# Mutating a helical minibinder against a plant SUMO

The target was a small ubiquitin-related modifier (SUMO) from the Anthemideae, a member of a family that cells attach to other proteins to regulate them. The site in question spans strands, loops and the edge of a helix, and mixes charged, polar and hydrophobic side chains.

Target sequence: MKPVKSEDKKPFGNQSVHINLKVKSQDGMEVSFRIKRNTKLQTLINEYCDKQSKETKGSVILLNGDHFSAEKTPDELEMEDGDEIEFMLHMDGGGGRSSWI

Starting binder, 83 residues: PSMREIMAEALKDPEFLEAMADEFKNAPPGKYSYGMQMTMYEAAQEAEAESEDPEMQRMARRLMRRIKRNMYRMMRMMMRMMQ

Computed backbone of the complex, before any changes:
């Protein structure tokens, strides 16, 4: 009666073709995606926007707080399974507000 | 020597570097202060720059990414609480 599941069913030896990523928005929603490691992240962003009915023009997408090129793939960015991408509304309000002094 | 310099020297040890990368993979947000994490990030950056071993360089970059992720998670938590 002792179950020996889960640890006996774990895949091993697989080079993962897919990566699980989380997309978080400013409203606290988190949506998980599974894409191939050679898929351009623009595809993920487009799918996220379509499924969430978001039409934020000029949105900002961050990986661990840094901008990245959406033309790159998870492999090119050396992303790890479970990494988070933050989708943020266009926030820079024009930028340059801080007058240097 | 500064704490950054001590950490950078310790990160030249592959076992220590790997242990730190593992620690930051699983650390809950808030376990380490922002300043300590920034110091470790800078130490890892120095270790990458000084290493001649590509495997060590990749591990140092991995540590840096994990630290930055944790610092960013902390910042998001703080920003949300200030709402």
């Amino acid at each position: 009666m002792k179950p020996v599941k889960s640890e006996d069913k774990k895949p091993f030896g697989n080079q993962s073709v897919h990566i699980n990523l989380k997309v978080k928005s400013q409203d606290g929603m988190e949506v998980s995606f599974r894409i191939k490691r050679n898929t351009k992240l623009q595809t993920l962003i487009n799918e996220y926007c379509d499924k969430q009915s978001k039409e934020t023009k000029g949105s900002v997408i961050l990986l661990n707080g840094d901008h990245f090129s959406a033309e790159k793939t998870p492999d090119e960015l050396e992303m790890e399974d479970g990494d988070e991408i933050e989708f943020m509304l266009h926030m820079d309000g024009g930028g340059g507000r801080s007058s240097w002094i | 020597p500064s704490m950054r310099e001590i950490m950078a020297e310790a990160l030249k040890d592959p076992e220590f570097l790997e242990a730190m990368a593992d620690e930051f993979k699983n650390a809950p947000p808030g376990k380490y202060s922002y300043g300590m994490q920034m110091t470790m990030y800078e130490a890892a950056q120095e270790a990458e720059a000084e290493s001649e071993d590509p495997e060590m360089q990749r591990m140092a970059r991995r540590l840096m990414r994990r630290i930055k992720r944790n610092m960013y998670r902390m910042m998001r938590m703080m920003m949300r609480m200030m709402q």

All structures, and all judgments that binding rose, fell or held steady, were computed rather than measured. Each trial mutated the current lead and was compared with it. The starting binder had no reliably predicted position on the target.

## Trial 1: Met7Ile

Met7Ile placed a branched side chain in the binder's first helix, where no contacts could yet be assigned. Predicted binding strength stayed about the same, and the lead was unchanged. Ile7 made no consistent contact with the target, which probably explains the indifference.

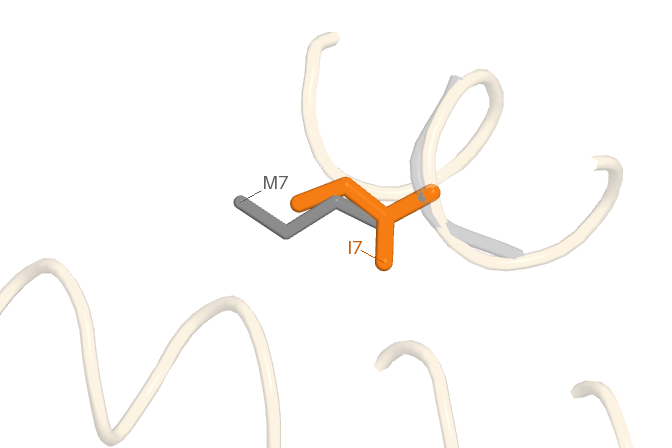
Met7Ile, with the old binder overlaid on the new pose and no target residue near enough to draw; close-ups show old side chains in gray, new ones in orange and target residues in blue. Each close-up shows one of several predicted models, with close polar atoms joined by dashes; a bond that most other predictions lack is treated as absent in the text.

## Trial 2: Arg76Tyr and Arg80Leu

Two arginines in the binder's fourth helix, neither with a known partner, became an aromatic and an aliphatic residue. The variant was predicted to grip the target more loosely than the current lead and was dropped. Its placement remained uncertain, so contacts offered no explanation.

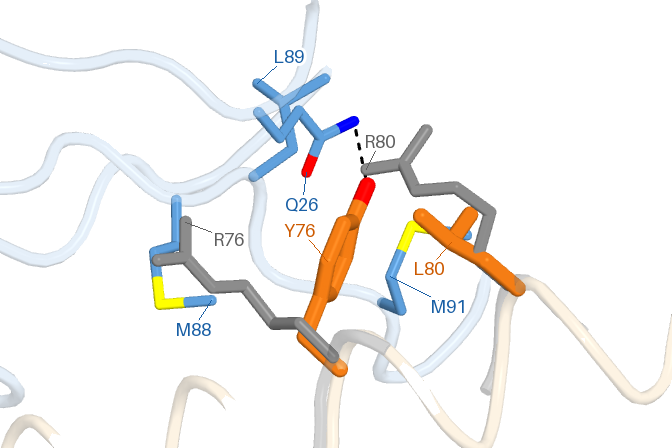
Arg76Tyr and Arg80Leu, with the old binder overlaid on the new pose, near target Gln26, Met88, Leu89 and Met91.

## Trial 3: Arg58Tyr

Arg58Tyr put an aromatic ring earlier in the fourth helix, again with no prior contacts to go on. This was a large predicted improvement, and it became the current lead. The binder now had a defined pose, with Tyr58 against the target's Phe12. Pairing the rings probably buried that loop phenylalanine and anchored the helix better than a flexible arginine could.

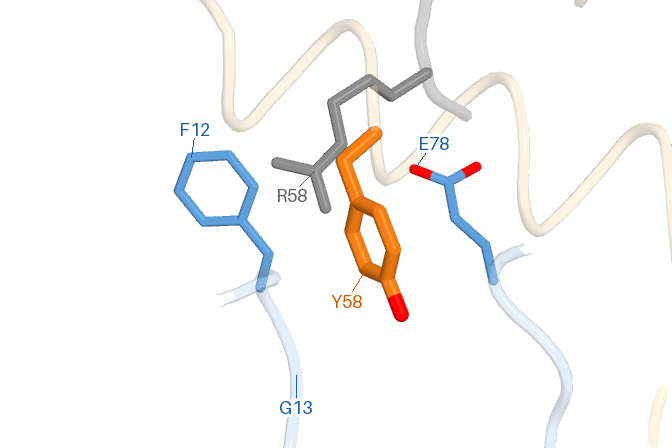
Arg58Tyr with target Phe12, Gly13 and Glu78.

## Trial 4: Arg66Leu

Arg66Leu removed a fourth-helix charge that had formed a salt bridge with the target's Glu80. Predicted binding weakened sharply, and Arg66 was retained. The variant could no longer be placed with confidence. Leucine suits a helix but cannot pair with a carboxylate, so the bridge seems to have helped hold the pose.

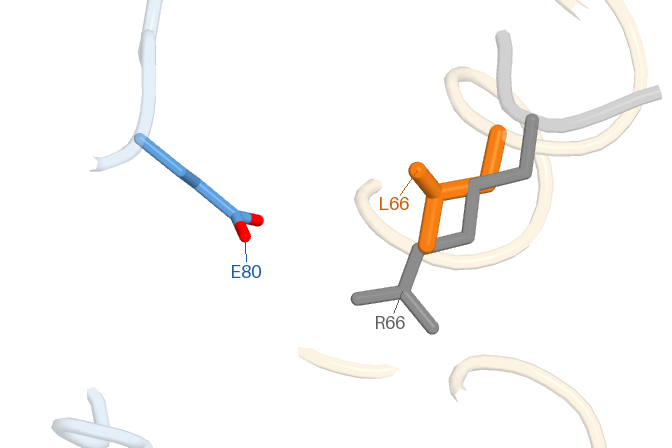
Arg66Leu with target Glu80.

## Trial 5: Lys68Ile

Lys68Ile replaced a well-connected residue of the same helix. The lysine had rested against target Asn64, Trp100 and Ile101, formed a salt bridge with Asp66 and hydrogen-bonded to Ser99. The variant was expected to hold the target far more loosely and was discarded. No dependable pose remained. Isoleucine offered hydrocarbon, but presumably lacked both the reach and the charged tip needed here.

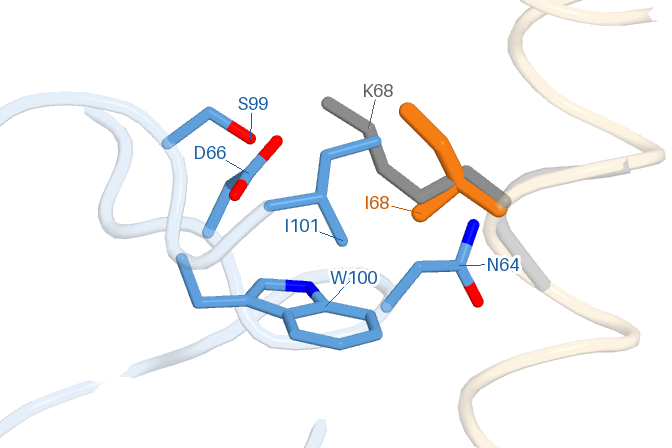
Lys68Ile, overlaid on the earlier design's pose, with target Asn64, Asp66, Ser99, Trp100 and Ile101.

## Trial 6: Pro54Glu and Glu55Arg

These neighbors at the start of the fourth helix had both touched the target's Phe12. The pair was a predicted improvement and was carried forward. Both new side chains still lay against Phe12, and Glu54 added a salt bridge to the target's Lys9. That bridge was a plausible source of the gain, although the two mutations were not separated.

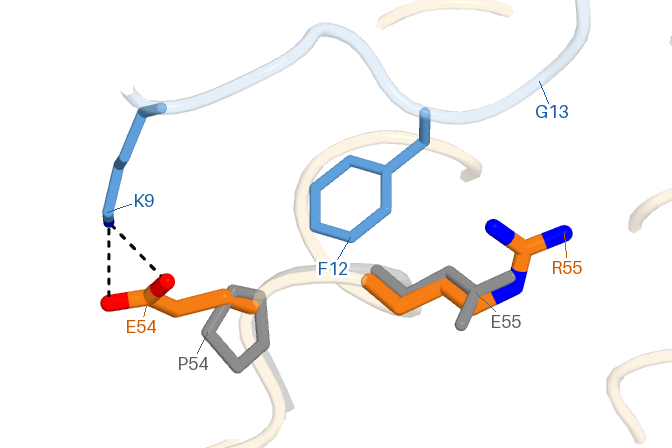
Pro54Glu and Glu55Arg with target Lys9, Phe12 and Gly13.

## Trial 7: Arg55Glu and Tyr72Arg

Arg55, beside the target's Phe12, reverted to glutamate. Tyr72, farther along the helix, became arginine; it had covered target Asn64, Gly65, Glu86 and Trp100 and hydrogen-bonded to Glu86. Modelled binding fell steeply, and the lead stood.

Glu55 had no stable contact. Arg72 stayed on Asn64 and Gly65 and formed a salt bridge with Glu86, but left Trp100. Binder Tyr41 and Lys68 lost the target's Ile101, and binder Arg76 came near the like-charged target Lys24. The new bridge apparently could not offset these changes.

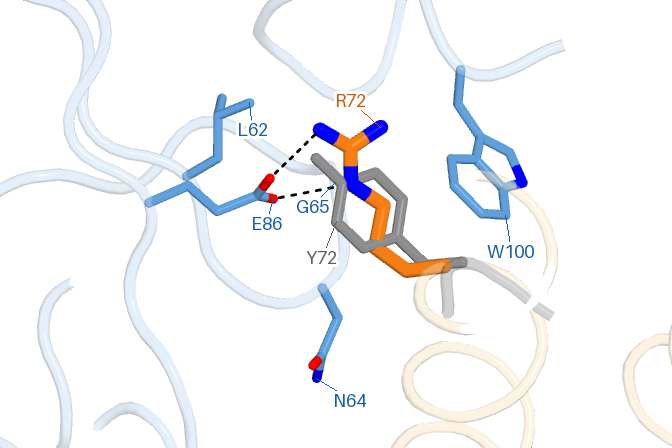
Tyr72Arg with target Leu62, Asn64, Gly65, Glu86 and Trp100.

## Trial 8: Arg55Phe and Tyr72Phe

The same two positions, facing target Phe12 and the patch around Glu86 and Trp100, both became phenylalanine. The predicted grip was much looser, and neither mutation was kept.

Phe55 still touched Phe12. Phe72 lay on target Leu62, Gly65 and Glu86, without the hydrogen bond or the contacts with Asn64 and Trp100, and binder Met71 also lost Trp100. The tyrosine hydroxyl may have oriented the ring, though Phe55 could share the blame.

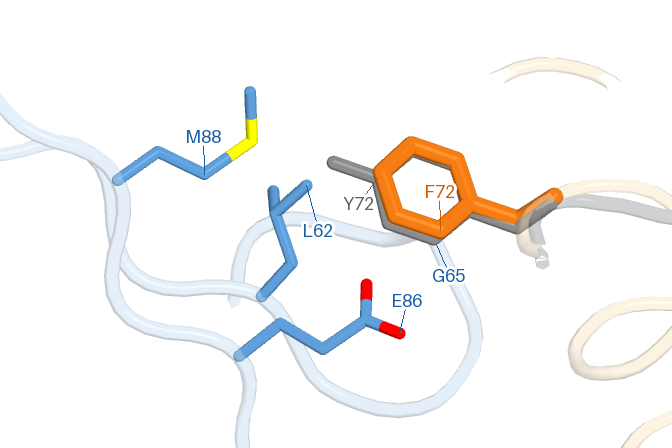
Tyr72Phe, with the old binder overlaid on the new pose, near target Leu62, Gly65, Glu86 and Met88.

## Trial 9: Tyr34Phe and Arg76Gln

Tyr34, in the binder's third helix, had only grazed target Trp100 and Ile101, while Arg76 had formed a salt bridge with the target's Glu86. Replacing both gave a predicted improvement and a new lead.

Phe34 made no lasting target contact, Gln76 hydrogen-bonded to Glu86, and binder Lys68 added packing against the target's Asp66. A neutral hydrogen-bond donor seemed sufficient beside Glu86, but neither mutation could be credited alone.

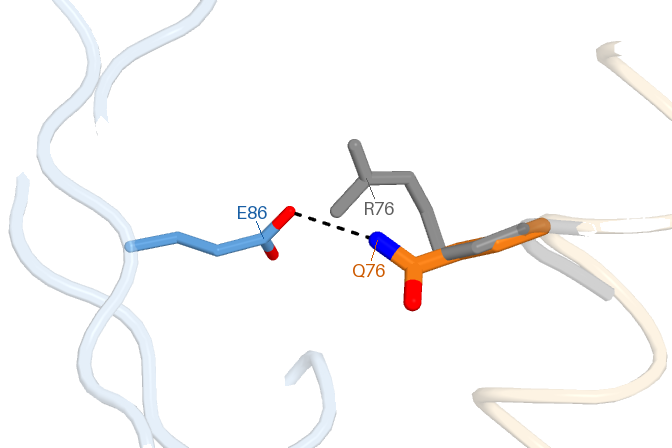
Arg76Gln with target Glu86.

## Trial 10: Arg65Ala and Arg66Lys

In the middle of the fourth helix, Arg65 had engaged the target's Glu78 through packing, a salt bridge and a hydrogen bond to its backbone. Arg66 had paired with target Glu80. With alanine and lysine in their places, computed binding dropped heavily, and the variant was set aside. Its pose was unresolved. Alanine could replace none of Arg65's polar interactions, so whether lysine alone would serve at 66 remained open.

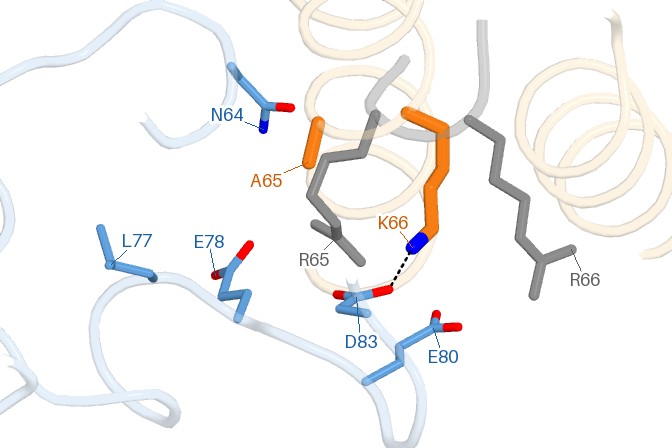
Arg65Ala and Arg66Lys with target Asn64, Leu77, Glu78, Glu80 and Asp83.

## Trial 11: Arg65His and Tyr72Asn

Smaller polar residues replaced Arg65, the partner of target Glu78, and Tyr72, which spanned target Asn64, Gly65, Glu86 and Trp100. The variant was predicted to bind more loosely and was not adopted.

The binder shifted. His65 left Glu78 to touch Glu80 and hydrogen-bond to Asp83, while Asn72 kept Asn64 and the hydrogen bond to Glu86. Binder Arg62 gained a salt bridge to Glu80, but Tyr58 lost the target's Glu78 and Lys68 lost its Trp100. The new polar contacts may have compensated only in part.

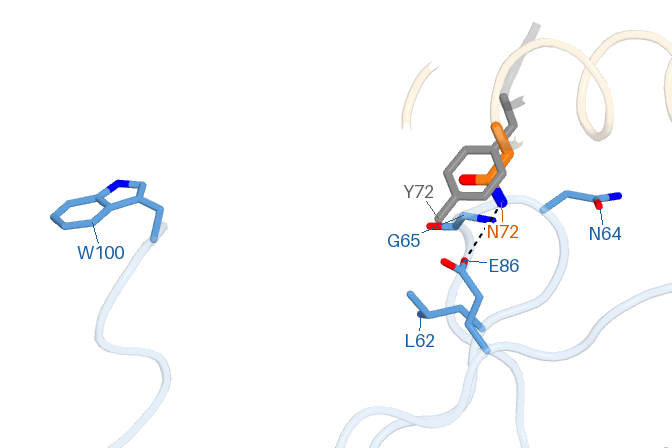
Tyr72Asn with target Leu62, Asn64, Gly65, Glu86 and Trp100.

## Trial 12: Glu54Tyr and Arg65Gln

These mutations neutralized Glu54, which had paired with target Lys9 and touched Phe12, and Arg65, which had held target Glu78. The result was a large predicted regression, leaving the lead in place. The model found no convincing pose. Neither replacement could form a salt bridge, and losing both pairings probably outweighed anything another ring near Phe12 could offer.

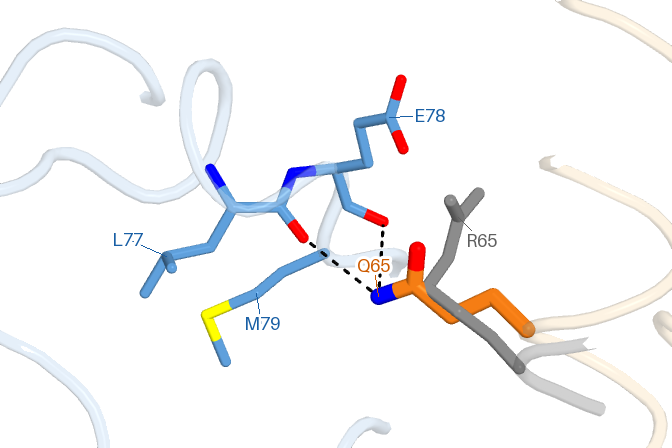
Arg65Gln with target Leu77, Glu78 and Met79.

## Trial 13: Arg65Gln and Arg69Ser

Glutamine again replaced the partner of target Glu78, this time alongside serine for Arg69, which had leaned on the target's Asn64 one helical turn away. Predicted binding was far weaker, and both arginines stayed. Again the binder lacked a trustworthy placement. The recurring loss of Arg65 pointed to that residue, though stripping two positive charges from opposite an acidic surface may also have mattered.

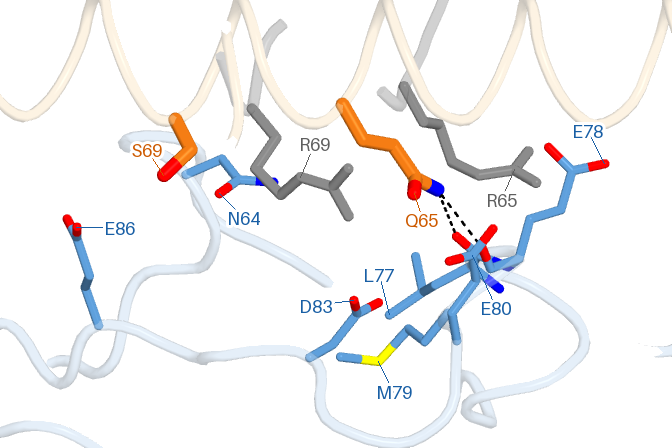
Arg65Gln and Arg69Ser with target Asn64, Leu77, Glu78, Met79, Glu80, Asp83 and Glu86.

## Trial 14: Glu42Lys and Tyr72Ile

Glu42Lys reversed a third-helix charge with no regular target partner. Tyr72Ile removed the ring and hydroxyl from the target's Glu86 and Trp100 patch. The expected grip was much looser, and the pair was rejected.

Lys42 likewise found no partner, and Ile72 touched only target Asn64. Binder Arg73 gained a salt bridge to target Glu84, but Tyr41 lost Ile101, and Lys68 lost its packing on Asp66 and Trp100. Isoleucine was probably too short to cover the patch and support its neighbors.

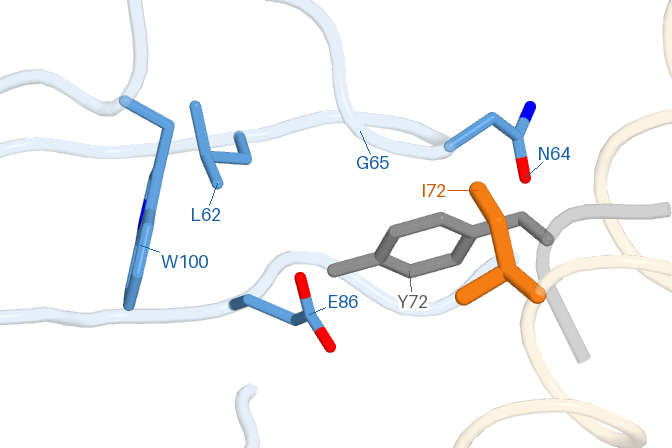
Tyr72Ile with target Leu62, Asn64, Gly65, Glu86 and Trp100.

## Trial 15: Lys68Arg and Met78Ala

Lys68Arg preserved the charge of a residue that had lain against target Asp66, Trp100 and Ile101, with a salt bridge to Asp66 and a hydrogen bond to Ser99. Met78Ala trimmed a fourth-helix residue with no persistent target contact. Together they were a major predicted regression and were not kept.

Arg68 retained only the salt bridge, and Ala78 still had no partner. Binder Tyr72 and Met75 lost the target's Trp100, and Tyr41 lost its Ile101, suggesting that the target's C-terminal tail had disengaged.

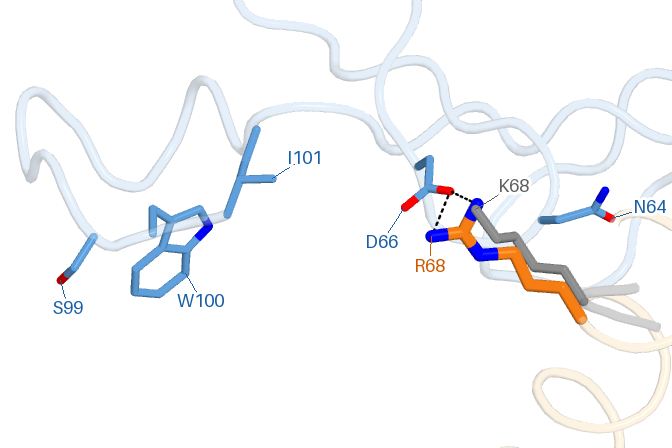
Lys68Arg with target Asn64, Asp66, Ser99, Trp100 and Ile101.

## Trial 16: Lys68Arg

Here arginine alone replaced the lysine that linked target Asp66 to Ser99, Trp100 and Ile101. Modelled binding declined sharply, and Lys68 remained.

The pose shifted. Arg68 packed and paired with Asp66 but made none of lysine's tail contacts, and binder Tyr41 again lost Ile101. This mutation was therefore sufficient for a large predicted loss without Met78Ala. Taken with the isoleucine result, it suggested that the position needed both lysine's charge and its slender shape.

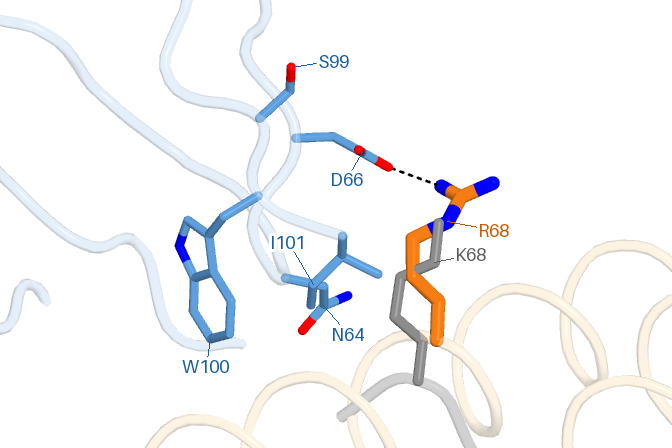
Lys68Arg alone with target Asn64, Asp66, Ser99, Trp100 and Ile101.

## What the target wants from a binder

The best design was the lead from trial 9, carrying Tyr34Phe, Pro54Glu, Glu55Arg, Arg58Tyr and Arg76Gln. It had a confidently modelled interface and was predicted to bind far better than the start.

Final binder: PSMREIMAEALKDPEFLEAMADEFKNAPPGKYSFGMQMTMYEAAQEAEAESEDERMQYMARRLMRRIKRNMYRMMQMMMRMMQ

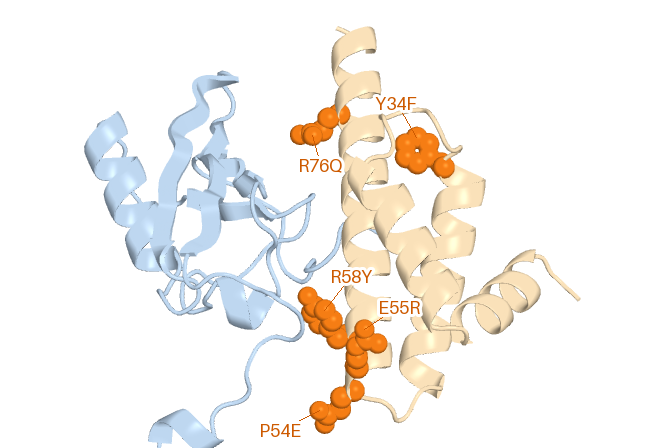
The final complex, with the target in pale blue, the binder in pale orange and side chains that differ from the start as orange spheres.

The predictions favored one long helix carrying nearly the whole interface. At its start, they favored an aromatic residue at binder position 58 against target Phe12, the only mutation that improved predicted binding on its own. Glu54 and Arg55 flanked the same ring, with Glu54 also pairing with target Lys9.

In the middle, they favored long, positive side chains opposite the target's acids: binder Arg61 and Arg65 at Glu78, and Arg62 and Arg66 at Glu80, with Arg69 resting on Asn64. Binder position 68 called specifically for lysine, joining target Asp66 to the tail.

Farther along, they favored Tyr72, whose ring reached target Trp100 while it hydrogen-bonded to Glu86. Binder Met71 and Met75 also covered Trp100, Tyr41 met Ile101, and neutral Gln76 sufficed as another partner for Glu86.

The predictions argued against hydrophobic replacements for Arg66 or Lys68, and against treating arginine as equivalent to lysine at 68. Every replacement of Arg65 or Tyr72 also fared worse, although always alongside a second mutation. Above all, they disfavored trading packing on the target's Trp100 and Ile101 for a new salt bridge elsewhere.